Student: The target is shikimate kinase from Tersicoccus: MRRHPPAPPAALLKPVVIIGPMAAGKSFLGMWMADLFGYTFIDADQVIVSRHGSIQEIFIEQGEERFRELERQTICDLLGEHRLPPHDVHANAAGADSGALILSVGGGAPMNPAVAHALAQTVVVYLQTDLDTVLPRISGSFTRPMLRPDPRRRWSELYEQRRPTFERLADITLDVPGRPIHDIAIELNNRLLHWEENA

The starting nanobody, numbered sequentially like the target, is: QVQLQESGGGLVQAGGSLRLSCAASGSTSNLFAMGWYRQAPGKQRELVAHSLNDGYTYYADSVKGRFTISRDNAKNTVYLQMNSLKPEDTAVYYCNAKAMGRNYRVESYWGQGTQVTVSS

Predicted structure:
């Protein structure tokens, strides 16, 4: 089987934002896109953690409304920097190309009208998945605040509530179940490269 | 800012076991993932296993049930226990760490690699 070198990252003027249900693998995909193709990757939940501490503790101590306001502020600040300047992209790897920003956001973020509005100026990538695929990720030693008291049931309920919004916002939909992350990353890169050609 | 030191590679017969270790040092407060990749001659580097700070783990299908990733957060060290080794597991194994860097950008840090050779 003949193998081609990985394609370079797309040089989109817009950020790429990965949405989808909790534990769909949004951050894993973003990390793979950076590793394979040289995209710049930011994880919005990790920015929240860096600024404000544990998401679980925020939920418990200050409530969901407070977390959603911090989430909105963080995402809008990151996107409001307008196609993050490429001035530091080469610092991430020797000879790395200047690729589009890929931002992963939490599963509830697109439900906020201000966030959904900001996403209109981005390329929205929706990771479509199912309970069986995510179950190992939500049943371990950690339980996320939104999934209490029954992670299996709550995950399914939240996804059914949110799915119409994800589908409406998506520019690109990727099916996750049964697929290696490497194959998903290659498909996304190819679709982003063709996005430039057909935009 | 993050340096990775690997150990534990070597030569082993098929069916045997090895345990790889990777210790992170430097600016480790921003680490949120550590794991292992491998690369056989003439092949692309592939993810073997990753462990996130929140305890989630991910394994390539080719190693599920045979390999186990674990972390010692006090030592910023990740381990890969490799059981039931096969000749096709022969590769250079690279430690990888993910950390949030400048402007919140996720950066990868790589070890120099350790050779694992599985003889038939």

All structures and outcomes here are computed, and none is confirmed by experiment.

Is the binder with Y58D and S108M a predicted improvement over the start?

Tutor: No, it's a large step backward. The binder's Y58 in CDR2 lies against target F28 and R137, and its S108 in CDR3 hydrogen-bonds to target D35. The variant has no reliable pose, so losing either could be responsible. Both replacements are dropped.

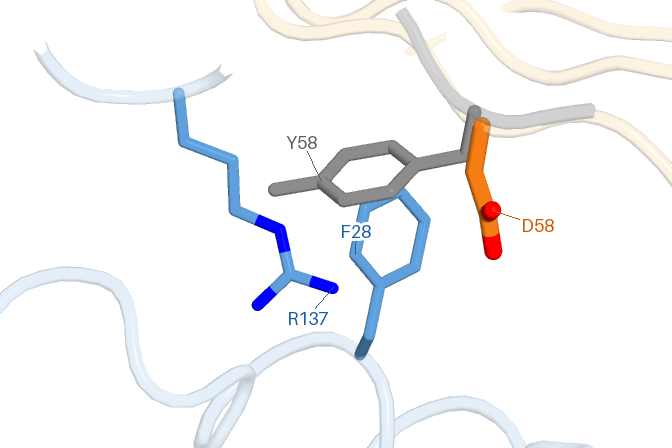
Y58D overlaid on the earlier pose near target F28 and R137, with the old side chain gray, the new one orange and target residues blue. Throughout, dashed lines are the polar contacts of just the one model drawn; the text counts only contacts that most of the models share.

Student: How does predicted binding shift with K98Y and M100A in CDR3?

Tutor: It shifts sharply upward, giving a new running best. Y98 keeps the lysine's contact with target M31 and trades its salt bridge to target D35 for a hydrogen bond. A100 gives up target V47 and S50. The binder repositions, and its framework Y37 hydrogen-bonds to target W32. A ring may suit the methionine well, though the replacements aren't tested separately.

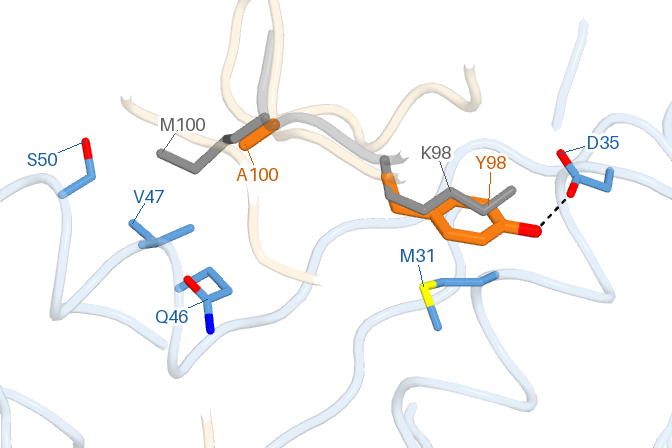
K98Y and M100A with target M31, D35, Q46, V47 and S50.

Student: What would you anticipate from G55T with Y104Q?

Tutor: A predicted decline. T55 in CDR2 gains a backbone hydrogen bond to target S141, but the binder's D54 loses its salt bridge to target R144. In CDR3, Y104 covers target V47, S50 and R51, whereas glutamine keeps only V47. Either loss might outweigh the gain.

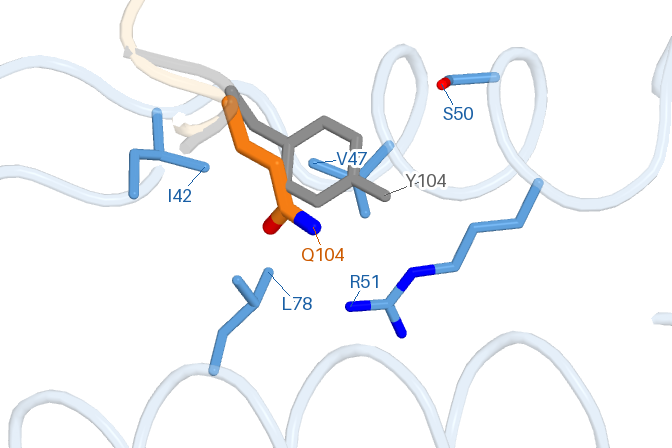
Y104Q with target I42, V47, S50, R51 and L78.

Student: What happens to binding with Y98T alone?

Tutor: It is predicted to fall steeply. Threonine still touches target M31 but loses the hydrogen bond to target D35. The pose moves, breaking the links from binder Y37 to target W32 and binder D54 to target R144. Tyrosine's reach seems to hold this arrangement together.

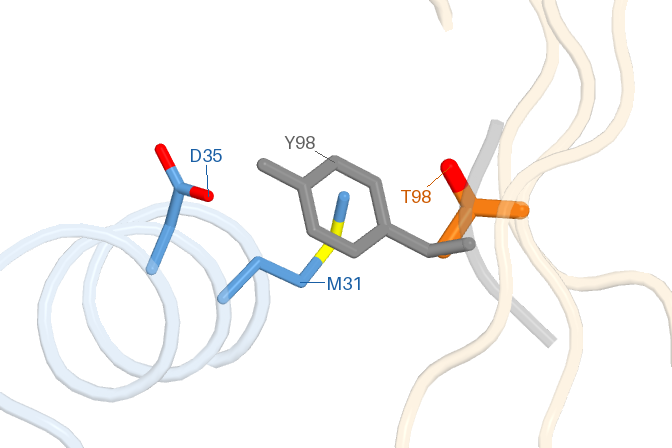
Y98T with target M31 and D35.

Student: Is it correct that Y58R with Y98L outperforms the running best?

Tutor: Incorrect; it is predicted to underperform badly, with no dependable pose. Arginine would put a positive charge beside target R137, and leucine cannot hydrogen-bond to target D35. Both are plausible causes.

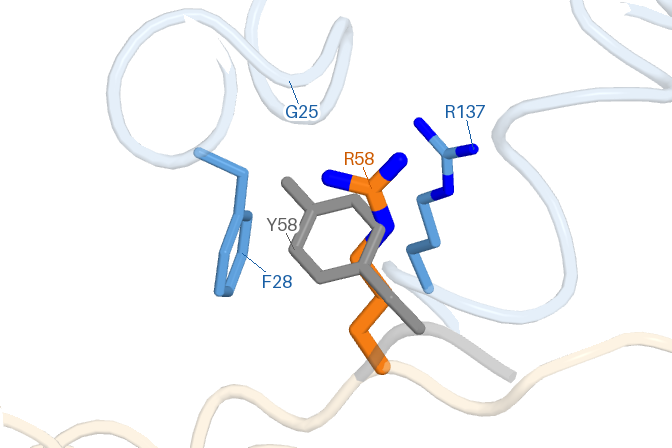
Y58R with target G25, F28 and R137.

Student: Is F32S with Y58K an improvement?

Tutor: No, the prediction is a major step backward. F32 in CDR1 rests on target M31 and Q46, which serine only grazes. K58 keeps contact with target F28 but brings like charge close to target R137. Lost packing and repulsion may both contribute.

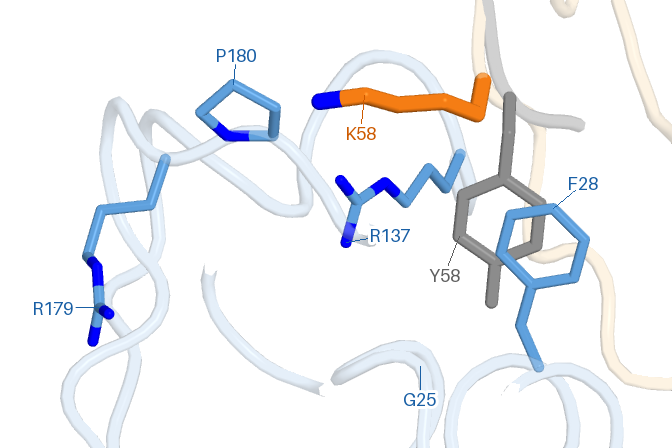
Y58K with target G25, F28, R137, R179 and P180.

Student: How does binding shift with Y56K and Y98L?

Tutor: Far downward, in the prediction. Y56 in CDR2 nestles among target M22, A23, R137, I138 and R144, and those arginines could repel a lysine. Leucine again removes the hydroxyl that meets target D35. No trustworthy pose emerges to distinguish these explanations.

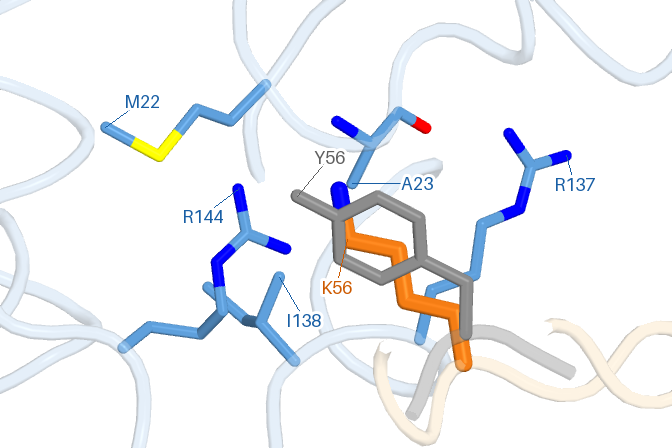
Y56K overlaid on the earlier pose with target M22, A23, R137, I138 and R144.

Student: What would you expect from D54Y with Y104F?

Tutor: Essentially no predicted change, so the running best stays. Y54 exchanges the salt bridge for packing against target R144 and I55. F104 covers target V47, S50 and R51 as tyrosine does. Here, neither the bridge nor that hydroxyl looks indispensable.

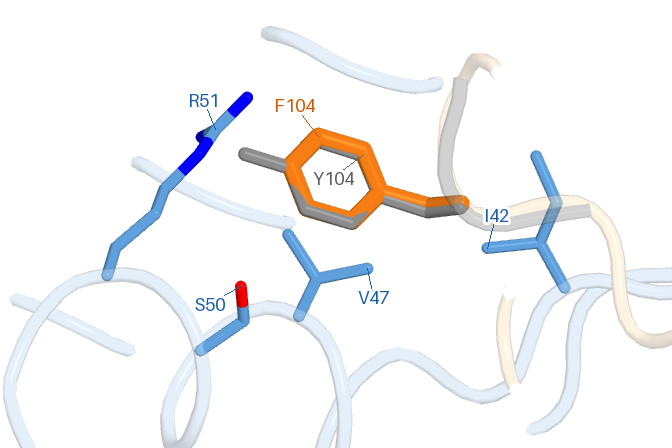
Y104F with target I42, V47, S50 and R51.

Student: What happens with D54W?

Tutor: Predicted binding drops heavily. Tryptophan touches target I55 but leaves target R144. Aspartate and tyrosine each engage that arginine, so some contact with it may matter more than the salt bridge itself.

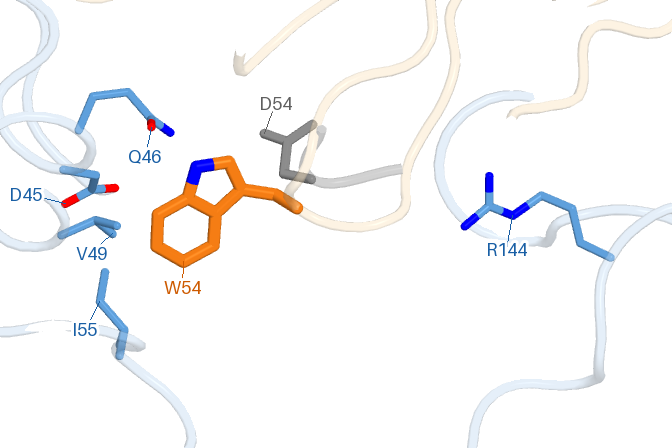
D54W with target D45, Q46, V49, I55 and R144.

Student: Does N103I in CDR3 outperform the running best?

Tutor: No, it is predicted to underperform. Asparagine only brushes target I42, and isoleucine only brushes I42 and target D88. Binder Y104 trades target S50 for I42. These small differences don't clearly explain the decline.

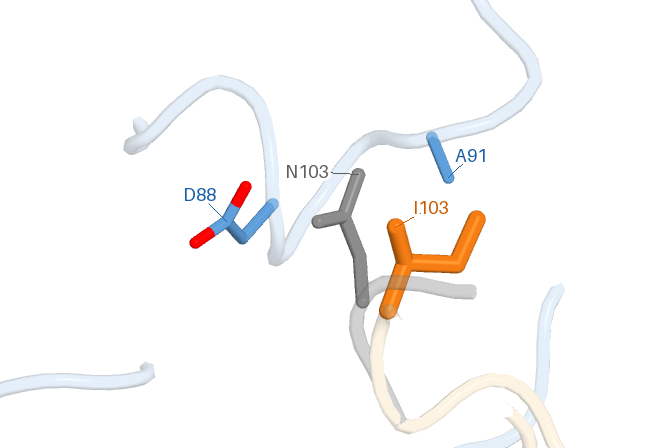
N103I with target D88 and A91.

Student: Is Y56W with R105W an improvement?

Tutor: No, it's a predicted step backward. W56 keeps the tyrosine's neighbours, while W105 in CDR3 adds target I42 and A91 to the arginine's contact with target T40. The pose shifts, perhaps to accommodate the bulk, but the contacts reveal no clear cause.

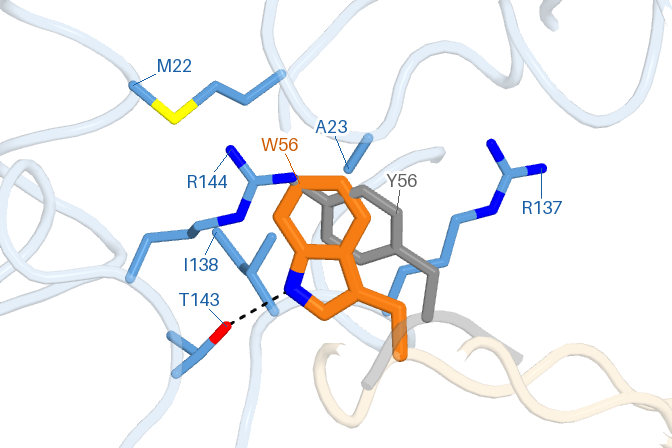
Y56W with target M22, A23, R137, I138, T143 and R144.

Student: How does binding shift with F32Y and Y56F?

Tutor: It doesn't appreciably shift in the prediction, and neither is kept. Y32 retains target M31 and Q46. F56 holds target A23 and R137 and gains G25, while leaving M22, I138 and R144. Keeping similar rings may be enough.

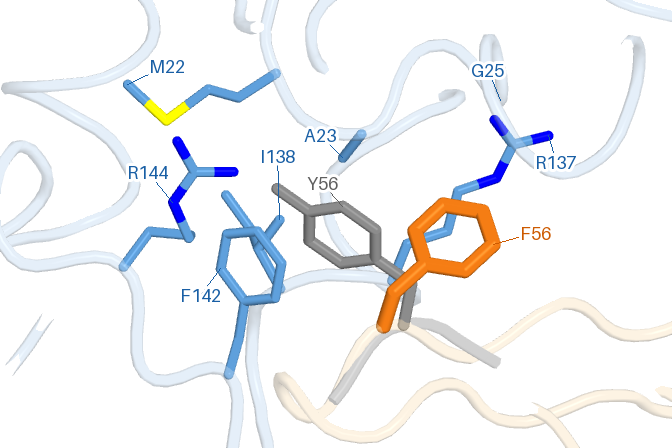
Y56F with target M22, A23, G25, R137, I138, F142 and R144.

Student: What would you anticipate from Y58Q with V106Y?

Tutor: A large predicted decline. Q58 keeps target F28 but loses R137. Y106 in CDR3 preserves valine's backbone pairing with target F41 and reaches target A34 and D35. However, the pose moves, and hydrogen bonds from binder S108 to target D35 and binder Y37 to target W32 disappear. The new ring may displace useful contacts, though Q58 could also be responsible.

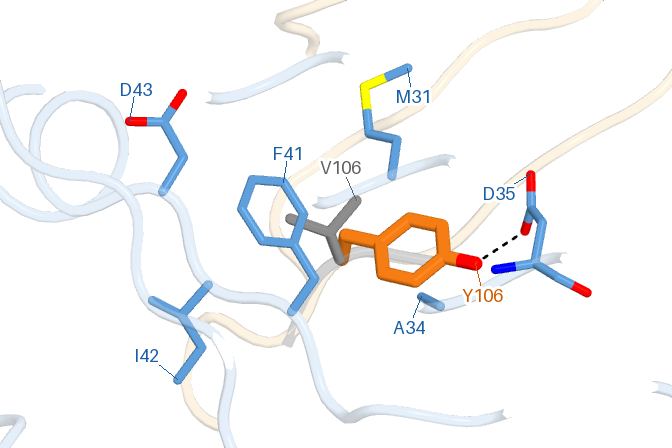
V106Y with target M31, A34, D35, F41, I42 and D43.

Student: What happens with A100M and V106T?

Tutor: Predicted binding goes up, and this becomes the running best. Alanine has no lasting contact, whereas the restored methionine lies on target Q46, V47 and S50. Threonine, about valine's size, keeps the packing and backbone pairing with target F41 and adds a hydrogen bond to its backbone. Either or both could supply the gain.

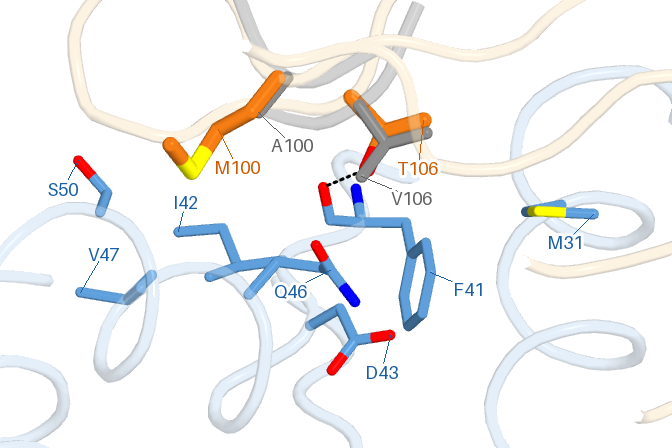
V106T and A100M with target M31, F41, I42, D43, Q46, V47 and S50.

Student: Is it correct that R105L outperforms the running best?

Tutor: Incorrect; predicted performance is on par, so arginine stays. In this design it touches target T40 and forms a salt bridge with target D97. Leucine instead leans on target I42, and that hydrophobic contact may compensate.

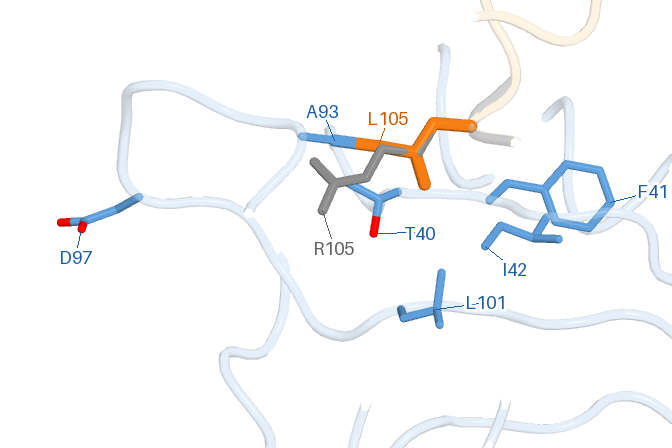
R105L with target T40, F41, I42, A93, D97 and L101.

Student: Is L52E in CDR2 an improvement?

Tutor: Yes, a predicted improvement, and the new running best. Both side chains only skim target S27, F28 and M31, and glutamate loses a faint contact with target F142. Binder H50 now packs against target M31. The benefit may be indirect, since glutamate's own contacts don't explain it.

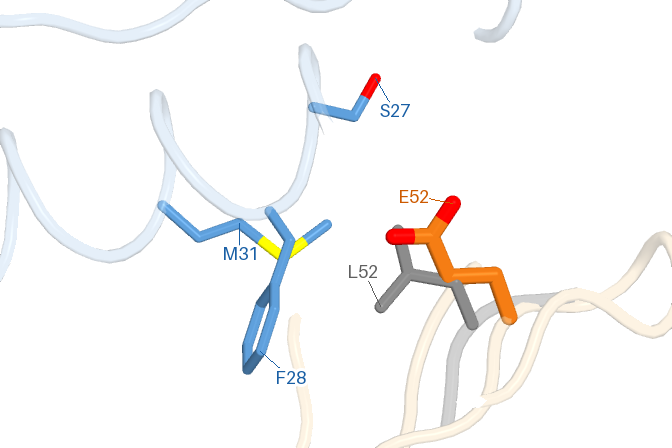
L52E with target S27, F28 and M31.

Student: How does binding shift with Y104W?

Tutor: The predicted strength holds level, so tyrosine stays. Both rings cover target I42, V47 and L78. Tryptophan exchanges the hydrogen bond to target R51 for packing on R51 and target S50, apparently an even trade.

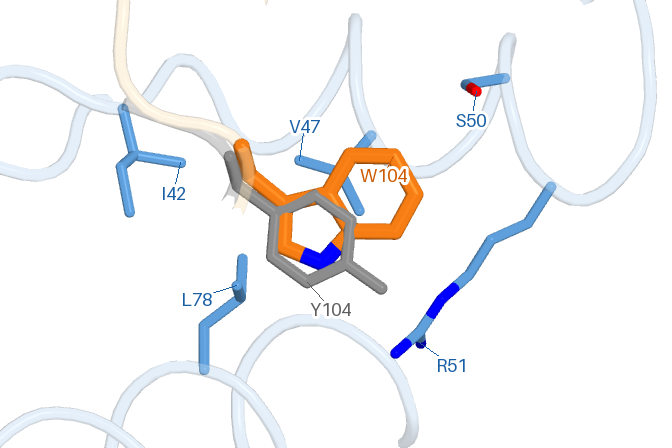
Y104W with target I42, V47, S50, R51 and L78.

Student: What would you expect from F32Y alone?

Tutor: Essentially no predicted change, and phenylalanine stays. Either ring rests on target M31 and Q46, and the hydroxyl finds no evident partner.

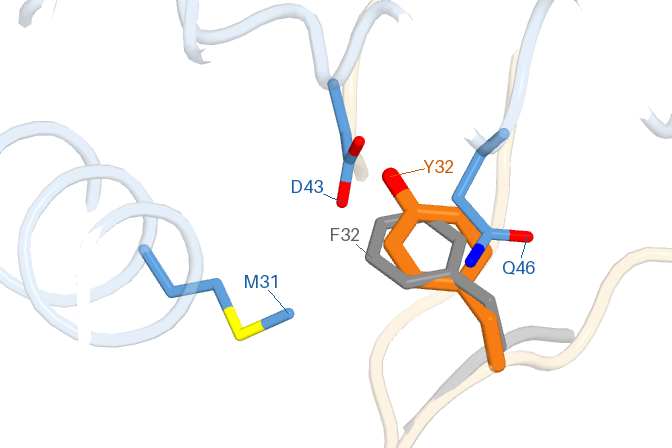
F32Y with target M31, D43 and Q46.

Student: Which design is best overall?

Tutor: The running best from round 16, carrying L52E, K98Y and V106T, with M100 restored. It has a confident modelled interface and is predicted to bind far better than the start.

Its sequence is: QVQLQESGGGLVQAGGSLRLSCAASGSTSNLFAMGWYRQAPGKQRELVAHSENDGYTYYADSVKGRFTISRDNAKNTVYLQMNSLKPEDTAVYYCNAYAMGRNYRTESYWGQGTQVTVSS

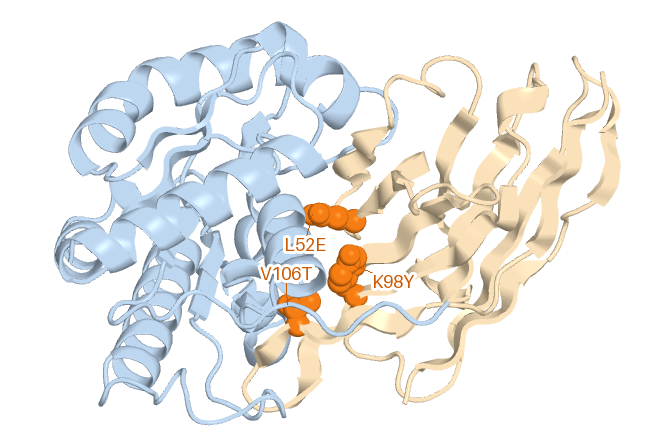
The whole final complex, with the target pale blue, the binder pale orange and side chains differing from the start as orange spheres.

Student: What does this target want from a binder?

Tutor: The predictions favor aromatic rings over the target's helices, supported by hydrogen bonds. Binder Y98 spans target M31 and D35, while binder S108 also bonds to D35 and binder Y37 to target W32. Rings at binder 32, 56 and 104 cover target M31, R137 and V47 respectively, with some freedom in ring type. Binder Y58 lies across target F28 and R137; every variant replacing it fares much worse, though always alongside another replacement.

They also favor a compact residue at binder 106 pairing with the backbone of target F41, with threonine there and methionine at 100 beneficial as a pair. Binder 54 appears to need contact with target R144, glutamate beats leucine at 52, and 105 accepts arginine or leucine.

The predictions argue against threonine at binder 98, tryptophan at 54 and isoleucine at 103. Less certainly, because these come in pairs, they discourage positive charge at 56 or 58, a bulky ring at 106, and giving up the ring at 32 or 104.